# A minibinder against a probable transposase

The target was a probable transposase IS891/IS1136/IS1341 domain-containing protein from Coriobacteriales, possibly just one of its domains.

Target sequence: MEAASKSNTCSKHSNSPLDLDVNRVAGMDLGVDNLATCATPDHGYLVGRRRLKSINQYYNKRLAYLKSRLDKDGDALKTSRRIQTLSDKRSWRIHDYMLKAARTIINLCIRENTATLIVGSNMG

Starting binder: SRARRRIRARGFQIARSLYLAFQFSELGERVRRGGLSPEEVRREARRILRFARREEESIAETIVRELFQ

Computed backbone of the complex, before any changes:
Amino acid sequence: MEAASKSNTCSKHSNSPLDLDVNRVAGMDLGVDNLATCATPDHGYLVGRRRLKSINQYYNKRLAYLKSRLDKDGDALKTSRRIQTLSDKRSWRIHDYMLKAARTIINLCIRENTATLIVGSNMG
Amino acid sequence: SRARRRIRARGFQIARSLYLAFQFSELGERVRRGGLSPEEVRREARRILRFARREEESIAETIVRELFQ
């Protein structure tokens, strides 16, 4: 689950994105339990796995069904194409979620006049 | 402007890093549990990489290579 983020109105929105402070630093850690934890000077933000878990559960359920039909279906080529389409749709949904998360992180940095984002990785 | 372009490019970098980290973590779990041939892993890795930019493709290919060590 993504943690609910609370807008902090103490941010200085009068600063333009073009005038970001290079000395203000946000950190982002790519982790196992949550996809990412981002700490800006004024806020915390979690990129959760709940939406991703739902996408994978649907995919796995549909994949298992289609694979069972592949062994018994008279048109195995059509079923194989449906499996590929299902896999492509999963990839697009995951990618779309990651773009939205990235945009949120970038917008938070801009809102907090933060020019520096440090990314760490704890890939399992 | 130039600053806006850099911020946008950084956003795409972040999105690709999140995507690759998640997808290769999931692929690694499937490899550890067994049931995937090396060809199936390569096929999945190629699917994961099709959205990556060129420099991120290089990093992702290194990760795939390490899964097979």
């Amino acid at each position: 689950m993504e943690a609910a983020s609370k807008s902090n109105t103490c941010s200085k929105h009068s600063n333009s994105p073009l005038d970001l402070d290079v000395n203000r630093v946000a950190g982002m850690d790519l982790g196992v339990d949550n996809l990412a934890t981002c700490a800006t000077p004024d806020h915390g933000y979690l990129v959760g796995r709940r939406r991703l878990k739902s996408i994978n559960q649907y995919y796995n359920k549909r994949l298992a069904y289609l694979k069972s039909r592949l062994d018994k279906d008279g048109d195995a080529l059509k079923t194989s194409r449906r499996i590929q389409t299902l896999s492509d749709k999963r990839s697009w949904r995951i990618h779309d979620y990651m773009l939205k998360a990235a945009r949120t992180i970038i917008n938070l940095c801009i809102r907090e006049n933060t020019a520096t984002l440090i990314v760490g990785s704890n890939m399992g | 402007s130039r600053a806006r372009r850099r911020i946008r490019a950084r956003g795409f970098q972040i999105a690709r890093s999140l995507y690759l980290a998640f997808q290769f973590s999931e692929l690694g779990e499937r490899v550890r549990r067994g049931g995937l041939s090396p060809e199936e892993v390569r096929r999945e890795a190629r699917r994961i990489l099709r959205f990556a930019r060129r420099e991120e493709e290089s990093i992702a290919e290194t990760i795939v290579r390490e899964l097979f060590q």

Every structure and effect described here came from computational prediction, and none was measured.

## The binder's two helices

The first candidate altered the binder by F24->N, and its predicted grip loosened. An aromatic side chain in helix 1 became a small amide, but neither version could be placed reliably on the target, so contacts offered no explanation. The starting design remained the baseline, the best design so far.

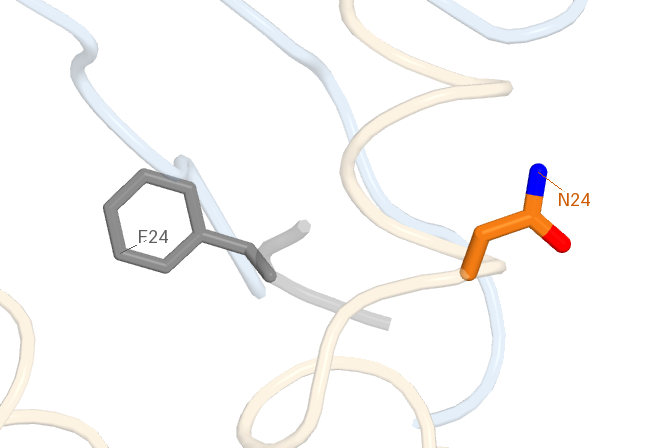
F24->N, with no target residue close enough to draw; close-ups show old side chains in gray, new ones in orange and target residues in blue. These views use one predicted model apiece and draw its polar contacts as dashes; the discussion ignores those that don't recur across predictions.

Following S17->V/L18->W, predicted binding was reduced. Both mutations added hydrophobic bulk to helix 1. The binding mode stayed uncertain, and their effects could not be separated.

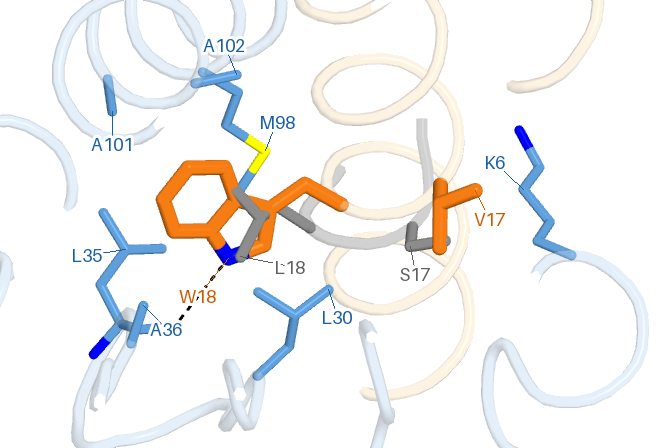
S17->V/L18->W, with target residues including L30, L35, A36 and M98.

With I63->T, the binder was expected to bind about as well as the baseline. Threonine made this helix 2 position smaller and more polar, but without a dependable pose the tie said little about its role. Isoleucine stayed.

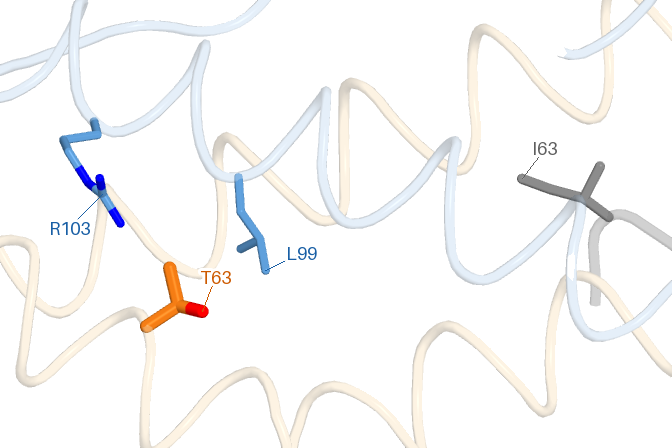
I63->T, with target L99 and R103.

The modelled grip of the Y19->F variant loosened. Only a hydroxyl was removed from this helix 1 ring, and the pose was still too uncertain to show why that mattered.

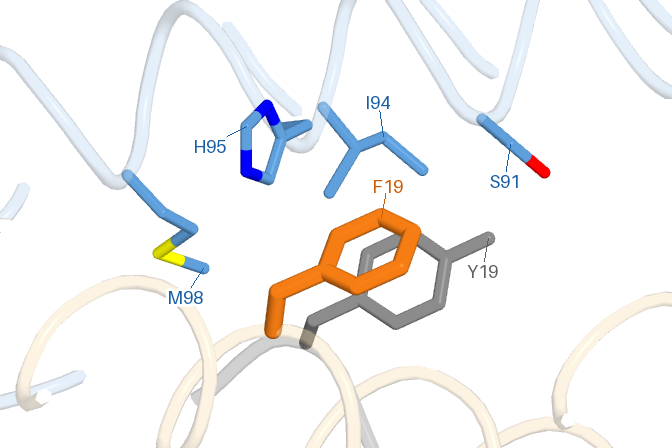
Y19->F, with target S91, I94, H95 and M98.

The binder was next altered by R65->E, which greatly tightened its predicted grip. A defined pose emerged, yet E65 in helix 2 made no lasting contact with the target. The benefit was presumably indirect: reversing a charge may have stabilized the arginine-rich binder or eased repulsion from basic target residues. This became the baseline.

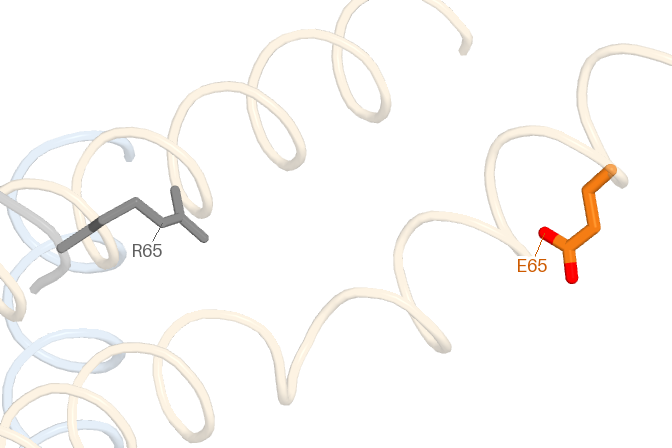
R65->E, with no target residue near enough to be drawn.

## The target's strands and the patch around D88

Following L18->F, computed binding was reduced. Binder L18 had rested against target strand residues M28 and L30 and helix residue M98. Phenylalanine kept all three and also reached A36 and I105. Extra contacts thus brought no benefit, perhaps because a rigid ring fitted less comfortably than leucine.

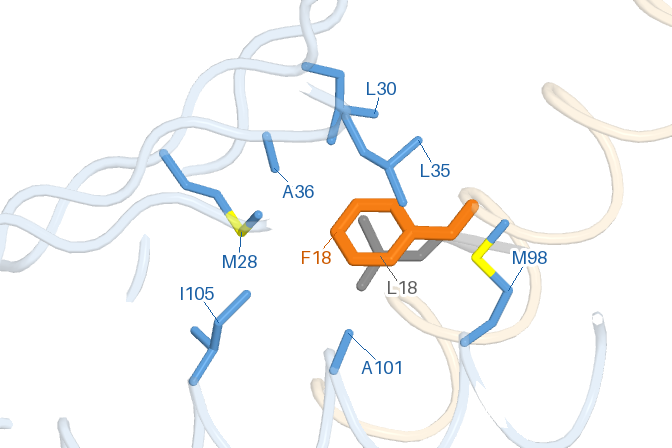
L18->F, with target residues including M28, L30, A36, M98 and I105.

With L18->F/F51->E, the binder was predicted to bind far more loosely, and it no longer had a reliable pose. Binder F51 in helix 2 had lain against target D88, S91 and W92. Since L18->F alone had preserved a pose, the glutamate was the likelier cause of its loss.

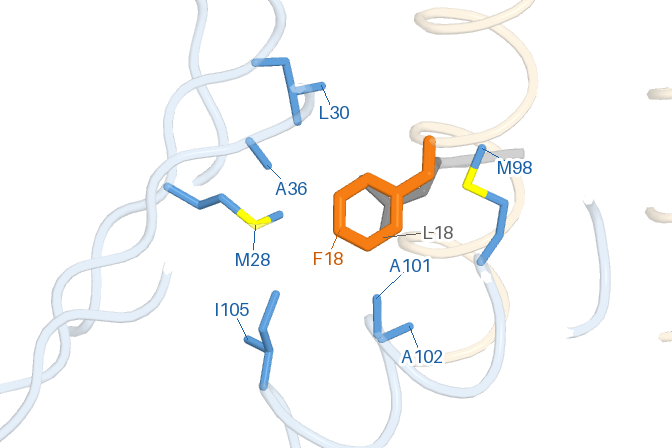
L18->F in the double mutant, with target residues including M28, L30 and M98.

The expected grip of the R47->K/E55->A variant loosened sharply. Binder R47 in helix 2 had formed a salt bridge with target D88, hydrogen-bonded to Q84 and leaned on S87 and S91. Lysine kept the charge but held none of these contacts.

The binder shifted: its A55 met target W92 and H95, where E55 had made no steady contact, and its F51 reached H95. Meanwhile binder Y19 lost target M98, and binder Q23 lost S91 and I94. Arginine's branched, hydrogen-bonding tip may have anchored the earlier pose, though neither mutation was tried alone.

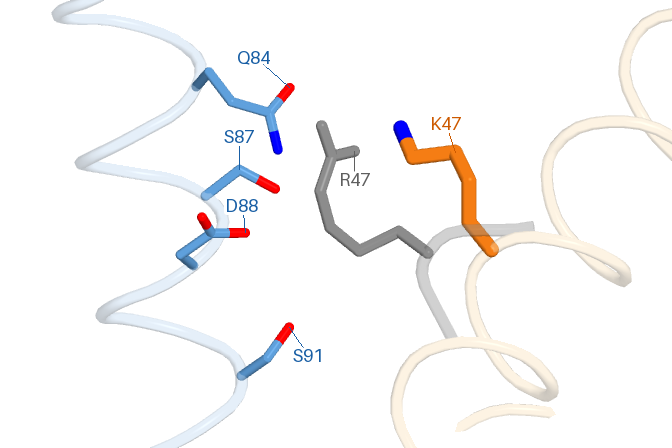
R47->K, with target Q84, S87, D88 and S91.

The binder was then altered by R47->H/R50->H, and its modelled grip became much looser. Both arginines had formed salt bridges with target D88. H47 only grazed that patch and H50 had no lasting partner, while binder Q23 again lost target S91 and I94, and binder F51 lost D88. Histidine, shorter and mostly neutral, was probably a poor partner for the aspartate.

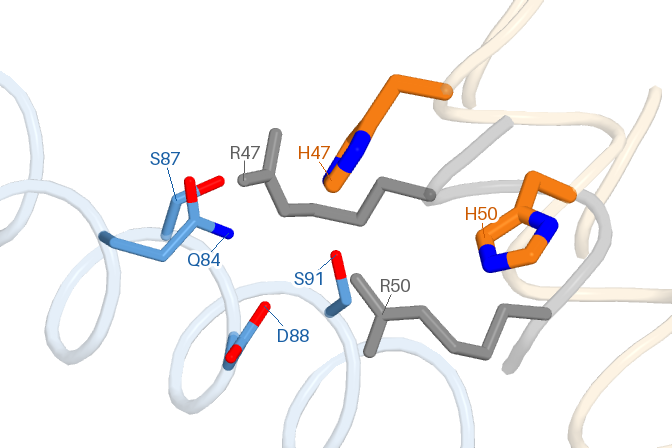
R47->H/R50->H, with target Q84, S87, D88 and S91.

## The surface around target M98 and its edges

Following I14->Y/A15->V, predicted binding was greatly reduced. In helix 1, binder I14 had nestled among target M28, A102 and L117, and A15 had touched L99. No trustworthy pose remained with the larger pair. Crowding was plausible, and valine also suits helices less well than alanine.

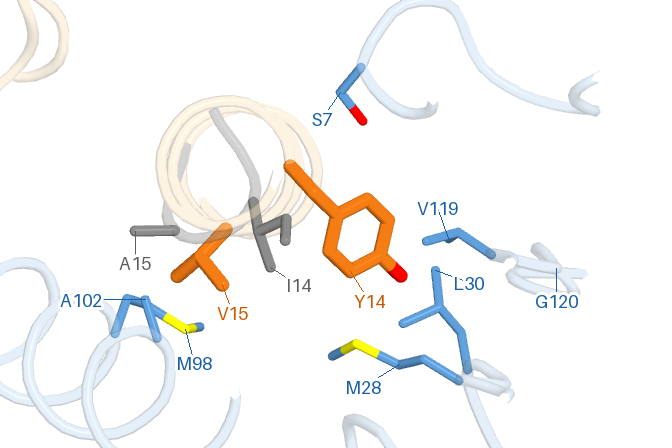
I14->Y/A15->V, with target residues including M28, L30, M98 and A102.

With L18->N, the binder was computed to bind far more loosely and could no longer be placed with confidence. Target M28, L30 and M98, the leucine's partners, offered little to satisfy a polar amide. Together with the milder loss from phenylalanine, this suggested a site that needed a hydrophobic side chain of about leucine's size.

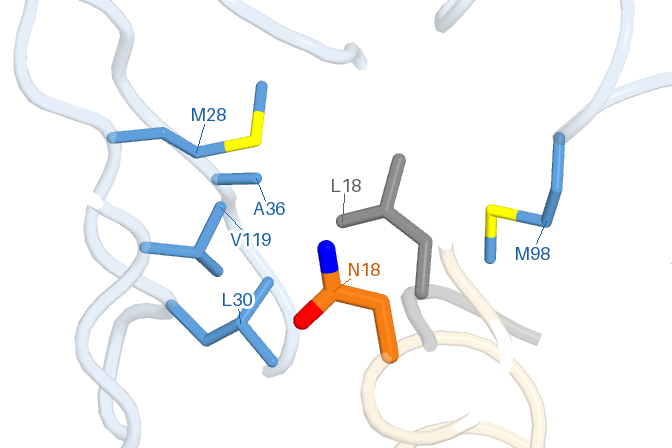
L18->N laid onto the baseline pose, with target M28, L30, A36, M98 and V119.

The predicted grip of the F51->E variant loosened greatly, and its pose became uncertain. This mutation therefore sufficed for such a loss without L18->F. It probably both removed packing against target W92 and brought a negative charge close to D88.

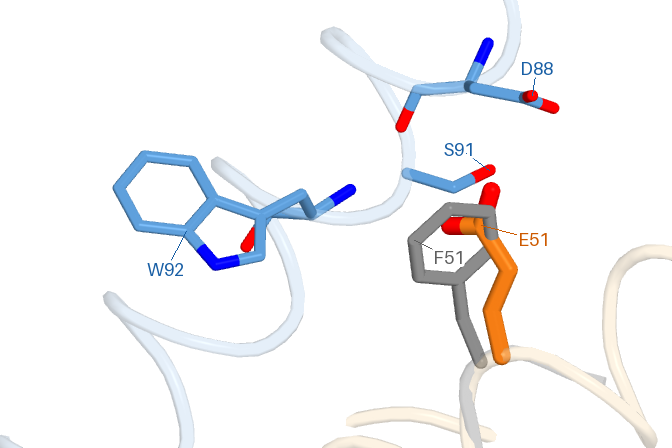
F51->E laid onto the baseline pose, with target D88, S91 and W92.

The binder was altered by F24->K/E26->D, leaving its expected grip far looser and its placement unclear. Binder F24 had no steady partner, whereas E26 had hydrogen-bonded to target N56. Aspartate may have been too short for that bond. However, F24->N had also fared worse, so the phenylalanine may have supported the binder's own fold.

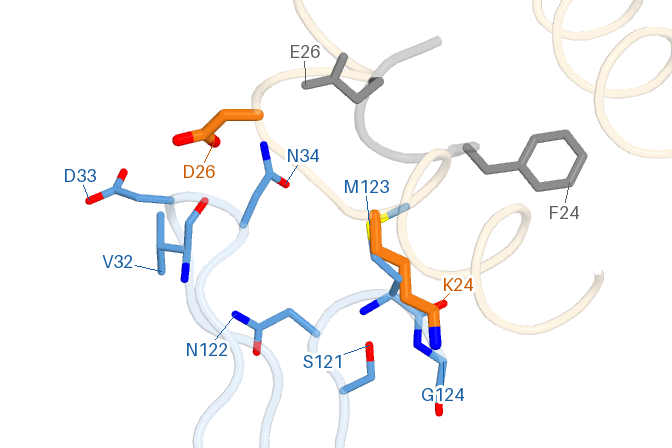
F24->K/E26->D laid onto the baseline pose, with target residues including D33, N34, N122 and M123.

Following F12->I/Y19->D, modelled binding was greatly reduced, and no clear pose survived. Binder F12 in helix 1 had made no consistent contact, but Y19 had covered target I94, H95 and M98. A short, charged aspartate seemed ill suited to that largely nonpolar surface, although F12->I may have contributed.

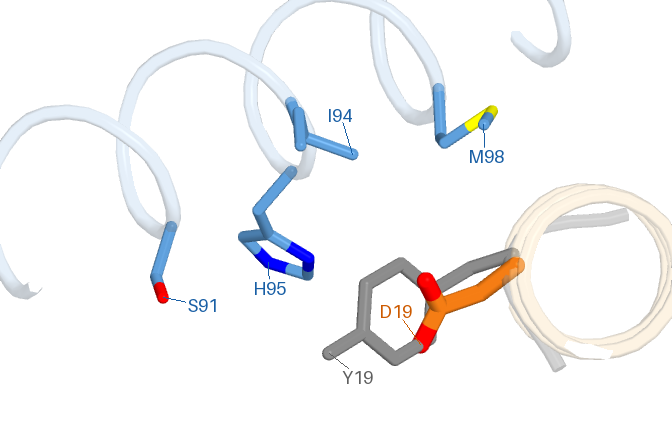
Y19->D, with target S91, I94, H95 and M98.

With A15->L/A52->Q, the binder was predicted to bind much more loosely. Binder L15 touched target M98 instead of alanine's partner, L99, while position 52 in helix 2 had no steady contact in either form. Binder L18 lost target M28, and binder Q23 lost hydrogen bonds to R90 and S91. The larger leucine may have wedged helix 1 away from the target.

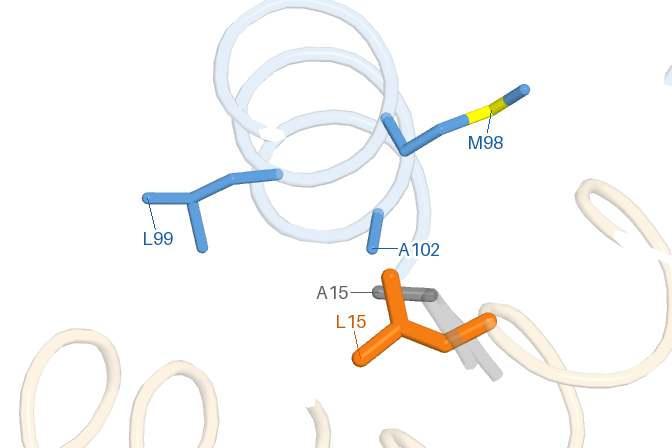
A15->L, with target M98, L99 and A102.

The computed grip of the A3->L/A15->S variant loosened markedly, with no dependable pose left. Binder A3, near the start of helix 1, had touched the target's loop residue L18. Extra bulk there, or a polar serine beside target L99, could have been responsible. All three replacements of A15 had fared badly, but each came with a second mutation.

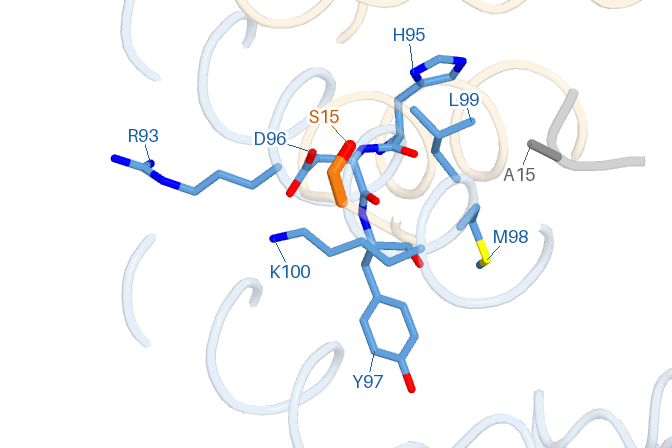
A15->S laid onto the baseline pose, with target residues including H95, M98 and L99.

## The target helix from H95 to I106

The binder was altered by E55->M/S58->D, and its predicted grip tightened. In helix 2, binder M55 settled against target H95 and L99, where glutamate had found no steady partner. Position 58 had no lasting contact before or after, and binder S1 gained one with target L18.

Methionine's long nonpolar side chain plausibly suited this surface. Alanine at 55 had also made contacts, in a candidate that fared much worse, but that one had lost R47 too. Neither of the present mutations was isolated, and both entered the baseline.

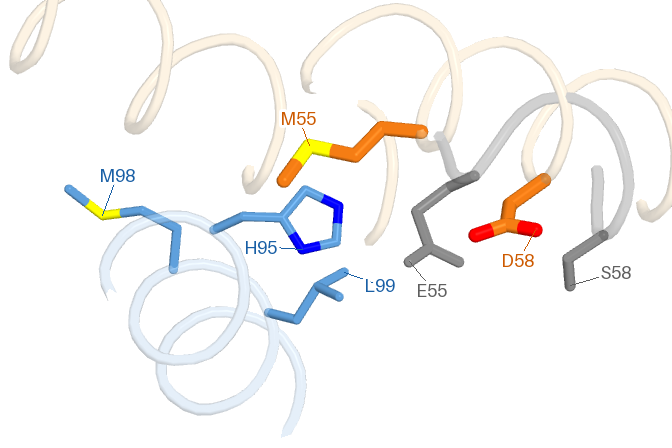
E55->M/S58->D, with target H95, M98 and L99.

Following G11->I/E56->A, predicted binding was enhanced. Binder G11 in helix 1 had only brushed target A102 and I106, whereas isoleucine packed against I106. Position 56 in helix 2 had no steady contact in either form.

The pose shifted, bringing binder R6 against target V22 and binder I7 against the loop residues L18 and L20. Binder S1, I7 and F12 gave up target L18, C109 and L99, respectively. Isoleucine may have filled a gap, and both mutations may have steadied the helices. The pair was kept.

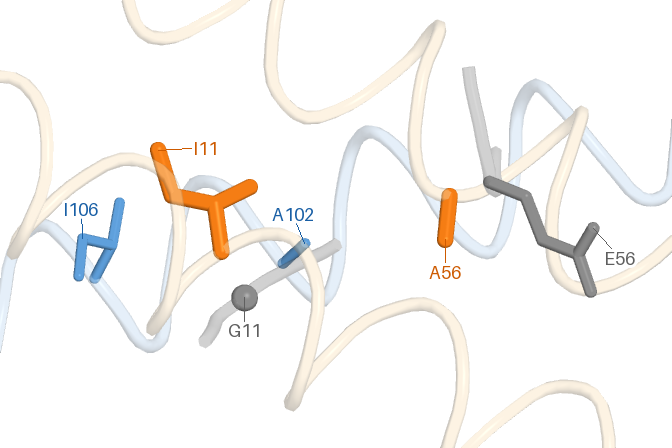
G11->I/E56->A, with target A102 and I106.

## What the target wants from a binder

That last candidate was the best overall, carrying G11->I/E55->M/E56->A/S58->D/R65->E. Its interface was modelled confidently, and its predicted binding far exceeded that of the starting design.

Final binder: SRARRRIRARIFQIARSLYLAFQFSELGERVRRGGLSPEEVRREARRILRFARRMAEDIAETIVEELFQ

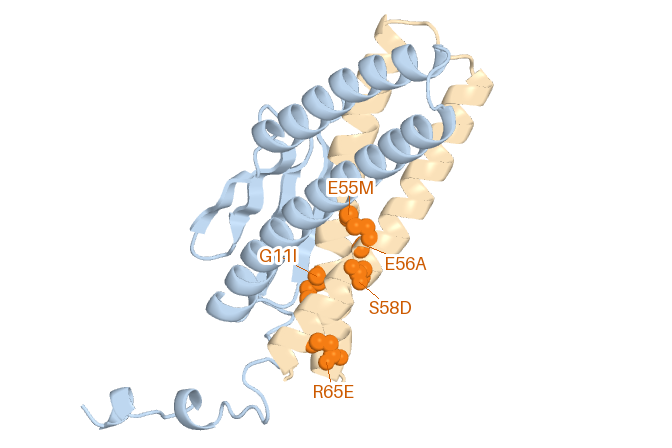
The final complex, with the target in pale blue, the binder in pale orange and side chains that differ from the start as orange spheres.

The predictions favored a hydrophobic core spanning the target's strands and its helix from I94 to I110. In binder helix 1, I7 and I11 met target I106, I14 met A102, I105 and L117, and L18 met M28, L35, V47 and M98. Binder Y19 covered target I94 and M98, and binder F22 met L35, L52 and N56. From helix 2, M55, I59 and I63 lined the target from H95 to R103, though position 63 was varied only before a pose emerged.

Polar partners bordered this core. Binder E26 and E29 formed salt bridges with target K53, and binder E66 with R103. Binder Q13 hydrogen-bonded to the backbone of target L117, E26 to N56, and D58, in this pose, to H95. Away from the contacts, glutamate was favored over arginine at binder position 65.

The predictions disfavored an amide or a ring at binder position 18, phenylalanine at 19 and glutamate at 51. Less certainly, because the mutations came in pairs, they argued against enlarging I14, replacing A15, putting aspartate at 19 or 26, and giving up R47 and R50. Those arginines and F51 were no longer among the final contacts, so the evidence for keeping them came from the earlier pose.